Side-chain swaps in an antibody Fv against a Lactobacillales carrier domain-containing protein

Target sequence: MNIEKLLSGLVEEKVINDIIGNIEQFEYVPIKNLGVDSLALMELVLRIEEQAGIEIDFDEFEVDSVSTLNKISHFFNQSEELK

Starting Fv: VH: QVQLQQSGADLVRPGASVKLSCTASGFDITDDPNHWVKQRPEQGLEWIGRIVPENGDIKYAPKFQDKATLTADTSSNTAYLQLSSLTSEDTAVYYCGRDPFFESWGQGTTLTVSS VL: DIVMTQSQKLMSTSVGDRVSITCKASQIVRTMLAWYQQKPGQSPKPLIYLADKRFTGVPDRFTGSGSGTDFTLTINNVQSDDLADYFCLQNRHSPETFGAGTKLELK

Predicted structure:
Amino acid sequence: MNIEKLLSGLVEEKVINDIIGNIEQFEYVPIKNLGVDSLALMELVLRIEEQAGIEIDFDEFEVDSVSTLNKISHFFNQSEELK
Amino acid sequence: QVQLQQSGADLVRPGASVKLSCTASGFDITDDPNHWVKQRPEQGLEWIGRIVPENGDIKYAPKFQDKATLTADTSSNTAYLQLSSLTSEDTAVYYCGRDPFFESWGQGTTLTVSS
Amino acid sequence: DIVMTQSQKLMSTSVGDRVSITCKASQIVRTMLAWYQQKPGQSPKPLIYLADKRFTGVPDRFTGSGSGTDFTLTINNVQSDDLADYFCLQNRHSPETFGAGTKLELK
Repeated sequence: MNIEKLLSGLVEEKVINDIIGNIEQFEYVPIKNLGVDSLALMELVLRIEEQAGIEIDFDEFEVDSVSTLNKISHFFNQSEELK
Repeated sequence: QVQLQQSGADLVRPGASVKLSCTASGFDITDDPNHWVKQRPEQGLEWIGRIVPENGDIKYAPKFQDKATLTADTSSNTAYLQLSSLTSEDTAVYYCGRDPFFESWGQGTTLTVSS
Repeated sequence: DIVMTQSQKLMSTSVGDRVSITCKASQIVRTMLAWYQQKPGQSPKPLIYLADKRFTGVPDRFTGSGSGTDFTLTINNVQSDDLADYFCLQNRHSPETFGAGTKLELK
């Protein structure tokens, strides 16, 4: 999961830099508290699809499934599957 | 409505153990790490540790590593702080808090250790 | 452990004043600092996270500033309801650590 590519332009650069250096302290922070509003959320979902190589069913999509970096990372658990 | 409800005040003897509870309502405790904090007038607020109920990961402040045990019961939506070998230094108010950044705090539990 | 120093233990002010409460970290914590208000007999109330962001419901007369090691909580137009203790918290480094607090009282 490339956090910078997911959040660039959606979250302040200084916040992105803090997240990258301290992911453990940010992974349960609601992304709305990081600055991701409803419009930015739509772009974020598209970036998750592209980066994870998946399709998200927008008709059955739950906003809570991407409400934190921890939950977003669940779309990228390919490394655990390869082990 | 998000709320953390802590167990009531307790009076215990030195050398005993006590288990304090923190029950969540309005959210599932597997959503967020649960933290514990000790407050004494002269020592201020001291972070004890936190548990991640989702996966059972625990971190303790070194000062509390041999004093405190953090557990969680996801079926009852409750986090616990167990304090062992109690002394007068353990007399304090204990808070549970919700990540991130302690946005929610429990009401506090007053523990008194007296002979 | 990171020491969080609040150099003022007690500050006296009047309604309508502007006050600034400072917090200094012994090591760089970037923006990973929060502020809390605590009134006697109550649990702490969240004010500011990530140095300068207000929690939902916090009046805009509370502002946070700073990064790195030097942080300030500013209360504009102080109200009588602002009589409380104020604490900073850093969470960049384990263990998380609090400042000793600054008590704000009204004249």

Numbering runs sequentially along each chain, and residues without a VH or VL label belong to the target. The site comprised helical residues K14, V15, N17, D18, E24, Q25, F26, N33, L34, N70 and K71, and loop residues E12, N22, Y28, V29 and P30. At the start, VH packed against Y28, V29 and P30, while VL covered F26 and formed salt bridges with E12, K14 and D18. All structures and binding effects here came from computation, not measurement. Each design was built on, and compared with, the best so far, called the incumbent.

1. The complex bearing VH V52I + VL M32G was predicted to be looser than the starting one, which remained the incumbent. VH V52 had packed on Y28, and VL M32 on N22, Q25 and F26. Glycine offers no side chain to replace that packing, and isoleucine might have crowded Y28, but no reliable pose emerged to test either idea.

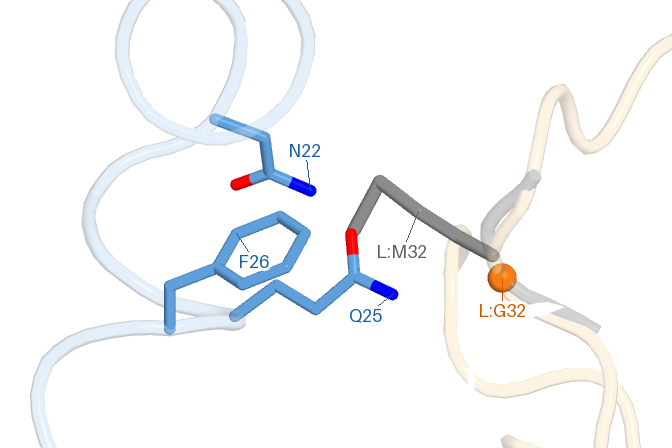
VL M32G is shown by N22, Q25 and F26, with the old side chain gray, the new one orange and target residues blue. These views use one predicted model apiece and draw its polar contacts as dashes; the description keeps to bonds found in a majority of the models.

2. The VH D99N variant was expected to bind more tightly, and it became the incumbent. The aspartate, in CDR-H3, had made no stable contact, and the asparagine only grazed Y28 and P30. So little contact hardly explained the gain; perhaps shedding a charge beside these uncharged residues made the loop easier to bury.

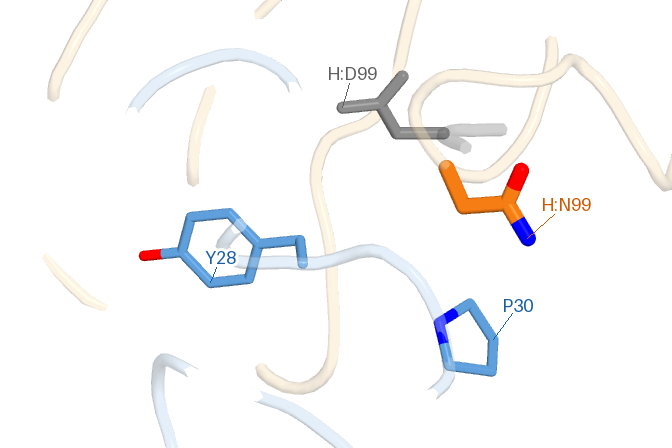
VH D99N is shown with target Y28 and P30.

3. Taken together, VL Y49W + VL N91D appeared binding-neutral in the prediction, and the incumbent stayed. The framework tyrosine had hydrogen-bonded to N33 and packed against it. Tryptophan gave up those bonds but spread across V29, N33 and L34, possibly an even trade. VL 91 brushed Q25 with either side chain. Elsewhere, VH E54 lost hydrogen bonds to Y28 and H74, while VH D57 escaped a like-charge approach to E24.

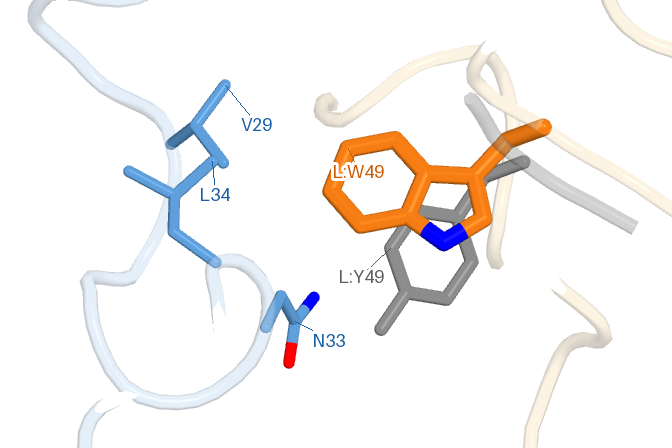
VL Y49W is shown with target V29, N33 and L34.

4. For VH I58T + VH N99G, predicted binding worsened greatly, and the pair was dropped. VH I58, in CDR-H2, had held no lasting contact, and VH N99 had only skimmed Y28 and P30. The variant could not be placed with confidence, so contacts gave no explanation. Glycine may have made CDR-H3 too flexible.

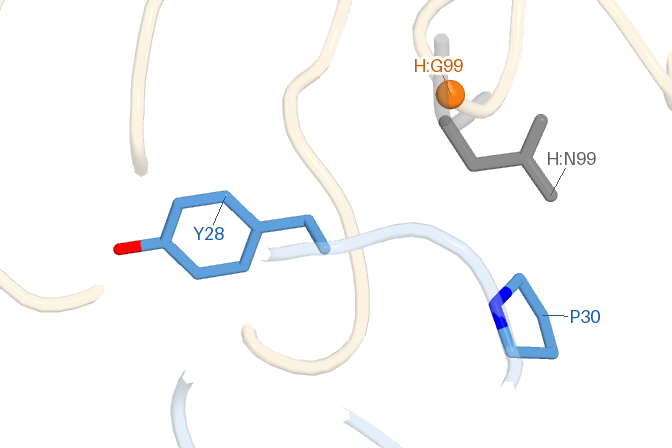
VH N99G, laid onto the incumbent's pose, is shown with target Y28 and P30.

5. The design VH N99R + VL D52G impaired predicted binding and was set aside. Arginine reached far enough to pack on P30, but glycine in CDR-L2 removed the salt bridge to K14. The VL K53 bridge to E12 and the VL R30 hydrogen bond to the N17 backbone also disappeared. These losses may have outweighed the added packing, including that of VH D31 on K71.

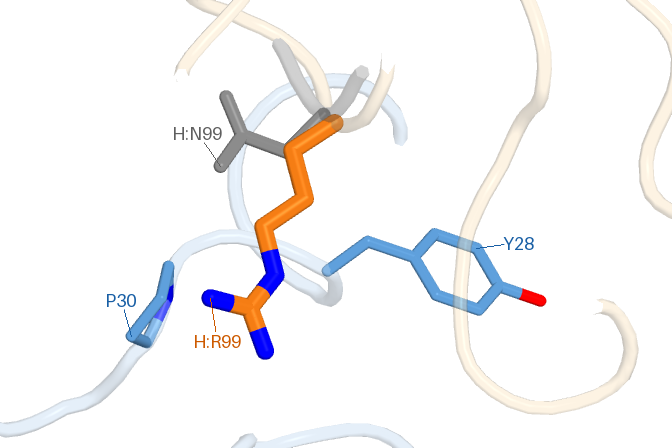
VH N99R is shown with target Y28 and P30.

6. Edited by VH D32T + VL R30M, the binder was predicted to bind far more strongly, and both swaps were carried forward. In CDR-L1, methionine gave up arginine's salt bridge to D18 and hydrogen bond to the N17 backbone, and packed on both residues. In CDR-H1, threonine touched Y28 less than aspartate had, while VH E54 gained packing there and VL M32 reached D18. Exposed salt bridges often contribute little because water competes for the charges, so neutral packing may have served better, though neither swap was tested alone.

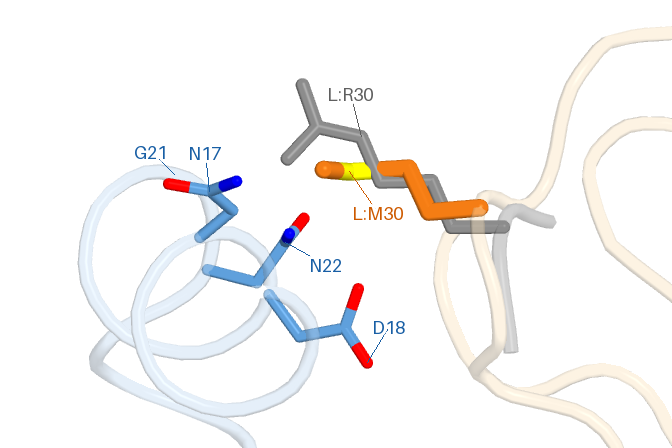
VL R30M is shown with target N17, D18, G21 and N22.

7. The complex bearing VH P100T + VL K53F was predicted to be tighter, making this design the incumbent. VH P100 had rested on V29 and P30. Threonine, which unlike proline can donate hydrogen bonds, bonded to the Q25 backbone and packed on Q25. VL F53 exchanged the E12 salt bridge for nonpolar contact with V15. Around them, VH N99 gained a hydrogen bond to the Y28 backbone, VH F101 packed on F26 and VH D31 on Y28. This suggested a better seated VH, although the credit could not be divided.

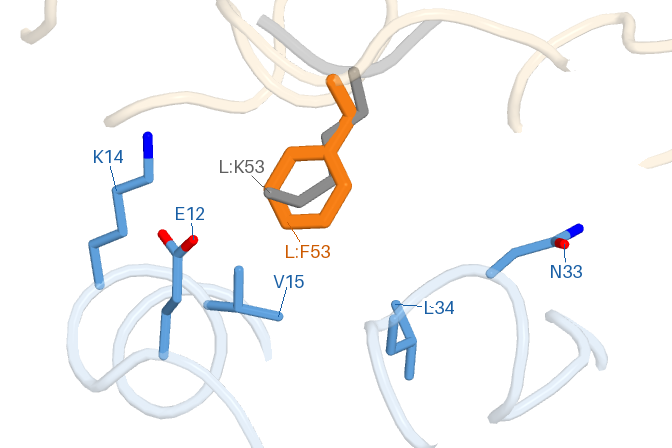
VL K53F is shown with target E12, K14, V15, N33 and L34.

8. The VL M32G + VL N91T variant was expected to bind more weakly, so the incumbent stood. Methionine had lain across D18, N22, Q25 and F26, whereas glycine scarcely reached D18. VL T91 gained a backbone hydrogen bond to Q25, but VL R92 lost its own and now bonded to N22 through backbone instead of side chain. Rearranged hydrogen bonds apparently could not replace the missing packing.

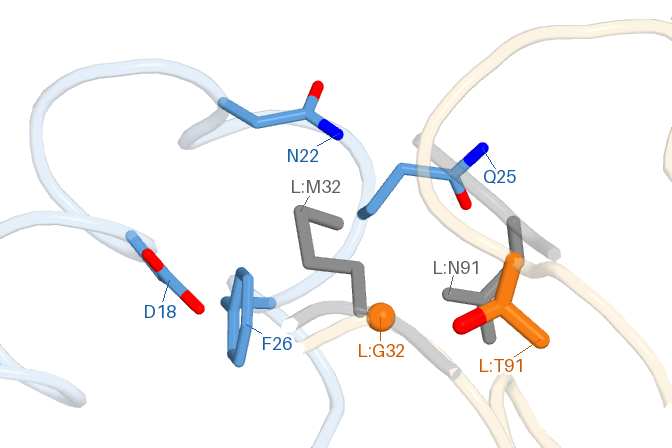
VL M32G + VL N91T is shown with target D18, N22, Q25 and F26.

9. In combination, VH N99Q + VL F53S appeared to disfavor predicted binding heavily, and neither was kept. Glutamine preserved the bond to the Y28 backbone and added packing on P30, while the small, polar serine left V15 untouched. VH D31 and VH E54 also lost contacts with Y28. The uncovered valine was a plausible cause, but the longer amide might have displaced its neighbors too.

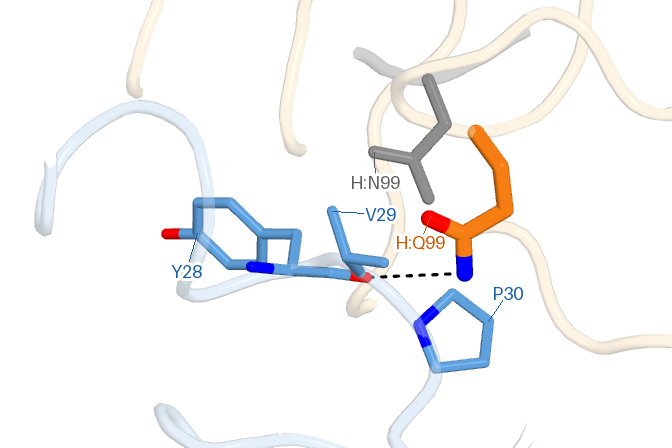
VH N99Q is shown with target Y28, V29 and P30.

10. For VH N99G + VL M32G, computed binding fell sharply, and the incumbent was retained. Neither glycine held a contact, so the bond to the Y28 backbone and the methionine's broad packing both vanished. VH F101 also left F26, and VH D31 left Y28. Stripping side chains from both chains probably left the middle of the site poorly filled.

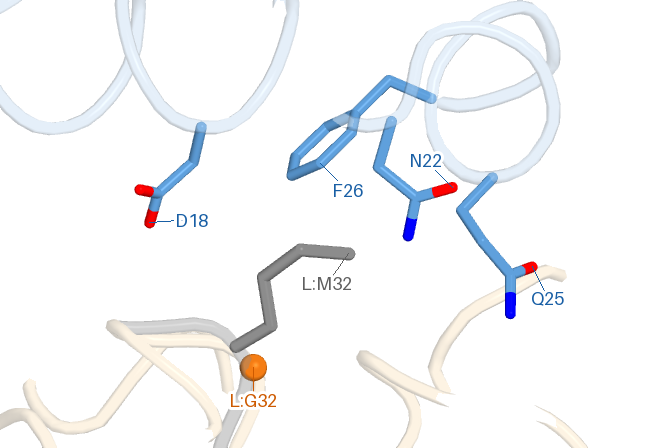
VL M32G is shown with target D18, N22, Q25 and F26.

11. The design VH N99L + VL R92H severely impaired predicted binding and was discarded. Leucine packed on P30, but its side chain could not hydrogen-bond to the Y28 backbone. In CDR-L3, histidine kept a bond to N22 but lost arginine's packing there and the backbone bond to Q25, which VL N91 took over. VH contacts with Y28 and F26 thinned as well, so either swap could have been responsible.

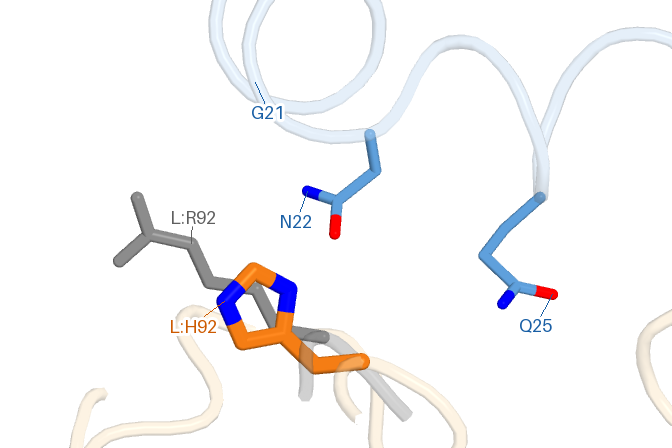
VL R92H is shown with target G21, N22 and Q25.

12. Edited by VH N99V + VL Y49N, the binder was predicted to bind far less strongly, and the incumbent held. Valine merely brushed Y28 and P30, without the backbone bond. VL N49 seemed too short to reproduce tyrosine's packing and hydrogen bonding at N33. Unlike the earlier tryptophan, it offered no aromatic surface in exchange.

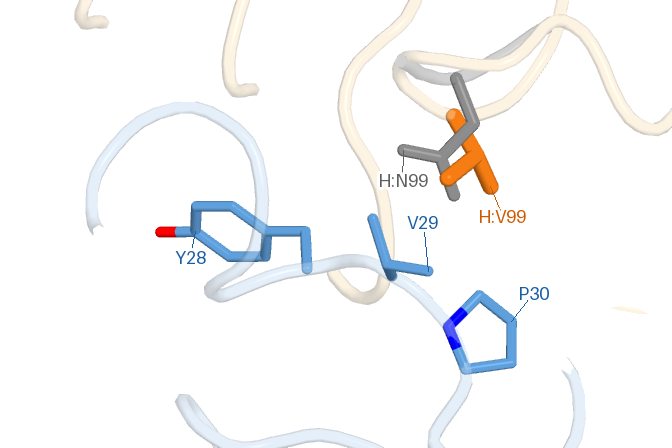
VH N99V is shown with target Y28, V29 and P30.

13. The complex bearing VL T31Y + VL R92N was predicted to be much looser and was not pursued. VL T31 had bonded to D18 through both backbone and side chain. Tyrosine kept only the side-chain bond and packed on D18 and F26, while VL N92 lost N22 and only grazed Q25. The pose shifted, and VH hydrogen bonds to Y28 and the Q25 backbone broke. The bulky ring, the shortened side chain at VL 92, or both may have unseated the Fv.

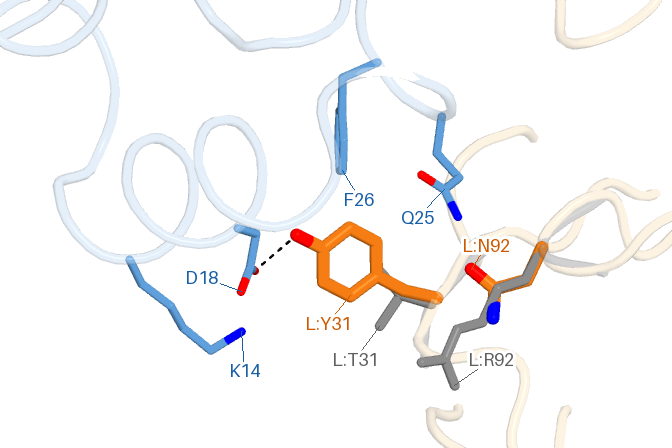
VL T31Y + VL R92N is shown with target K14, D18, Q25 and F26, the old binder laid onto the new pose.

14. The VL H93Q variant was expected to bind about as tightly as the incumbent, which stayed. Neither side chain at this CDR-L3 position engaged the target consistently, which fitted the unchanged outcome.

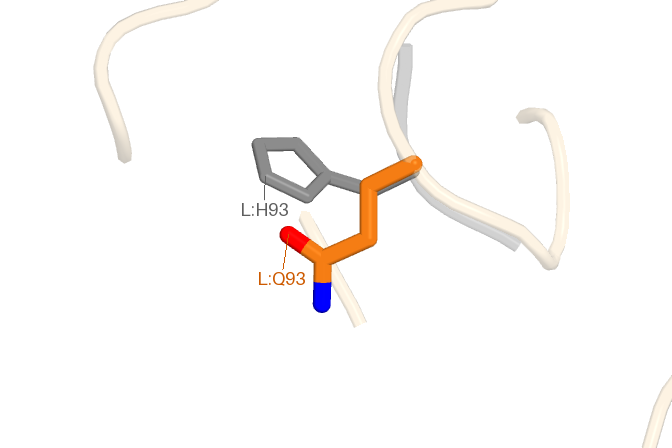
VL H93Q is shown with no target residue near enough to draw.

15. Taken on its own, VL E96Q appeared to disfavor predicted binding, and it was dropped. This CDR-L3 glutamate had made no stable contact, and glutamine only brushed Q25. Despite new contacts from VH N99 and VL N91, VH D31 lost its Y28 packing and K71 salt bridge, and VL R92 lost its bond to N22. The glutamate may have helped organize the loops indirectly.

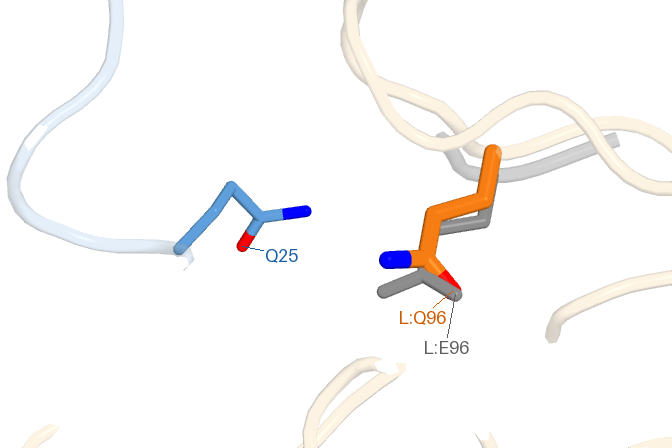
VL E96Q is shown with target Q25.

Design 7 was the overall best, carrying VH D32T + VH D99N + VH P100T + VL R30M + VL K53F. It was predicted to bind far better than the start, with a confidently modelled interface.

Final Fv: VH: QVQLQQSGADLVRPGASVKLSCTASGFDITDTPNHWVKQRPEQGLEWIGRIVPENGDIKYAPKFQDKATLTADTSSNTAYLQLSSLTSEDTAVYYCGRNTFFESWGQGTTLTVSS VL: DIVMTQSQKLMSTSVGDRVSITCKASQIVMTMLAWYQQKPGQSPKPLIYLADFRFTGVPDRFTGSGSGTDFTLTINNVQSDDLADYFCLQNRHSPETFGAGTKLELK

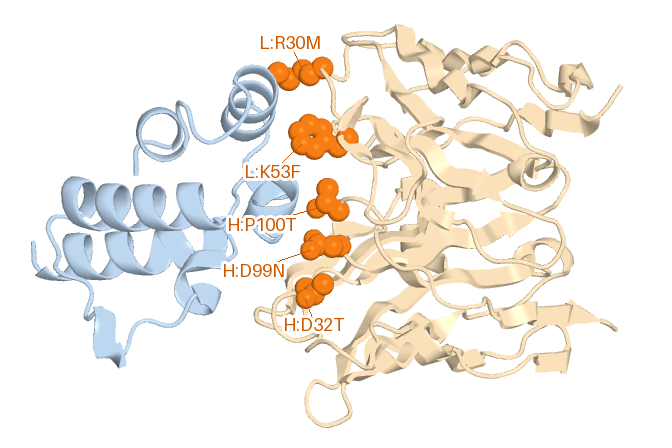
The final complex is shown with the target pale blue, the binder pale orange and side chains that differ from the start as orange spheres.

The predictions favored close packing around Y28 and F26, supported by hydrogen bonds to the target's backbone. VH D31, P33, V52 and E54 surrounded Y28. CDR-H3 did best with a small neutral amide at VH 99 and threonine at VH 100 for the Y28 and Q25 backbones, and an aromatic at VH 101 over F26 and V29. VL did best with methionines at 30 and 32, a compact hydrogen-bonding residue at 31 for D18, an aromatic at 49 for N33, nonpolar side chains at 50 and 53 for V15, and arginine at 92 for N22 and Q25. Salt bridges to K14, E24 and K71 remained, whereas those to D18 and E12 seemed dispensable.

The predictions argued against returning to aspartate at VH 99 or neutralizing VL E96. They also disfavored designs with glycine at VL 32 or VL 52, shorter side chains at VL 49, 53 or 92, a bulky ring at VL 31, or other replacements for VH N99. Those swaps came only in pairs, so their individual costs remained uncertain.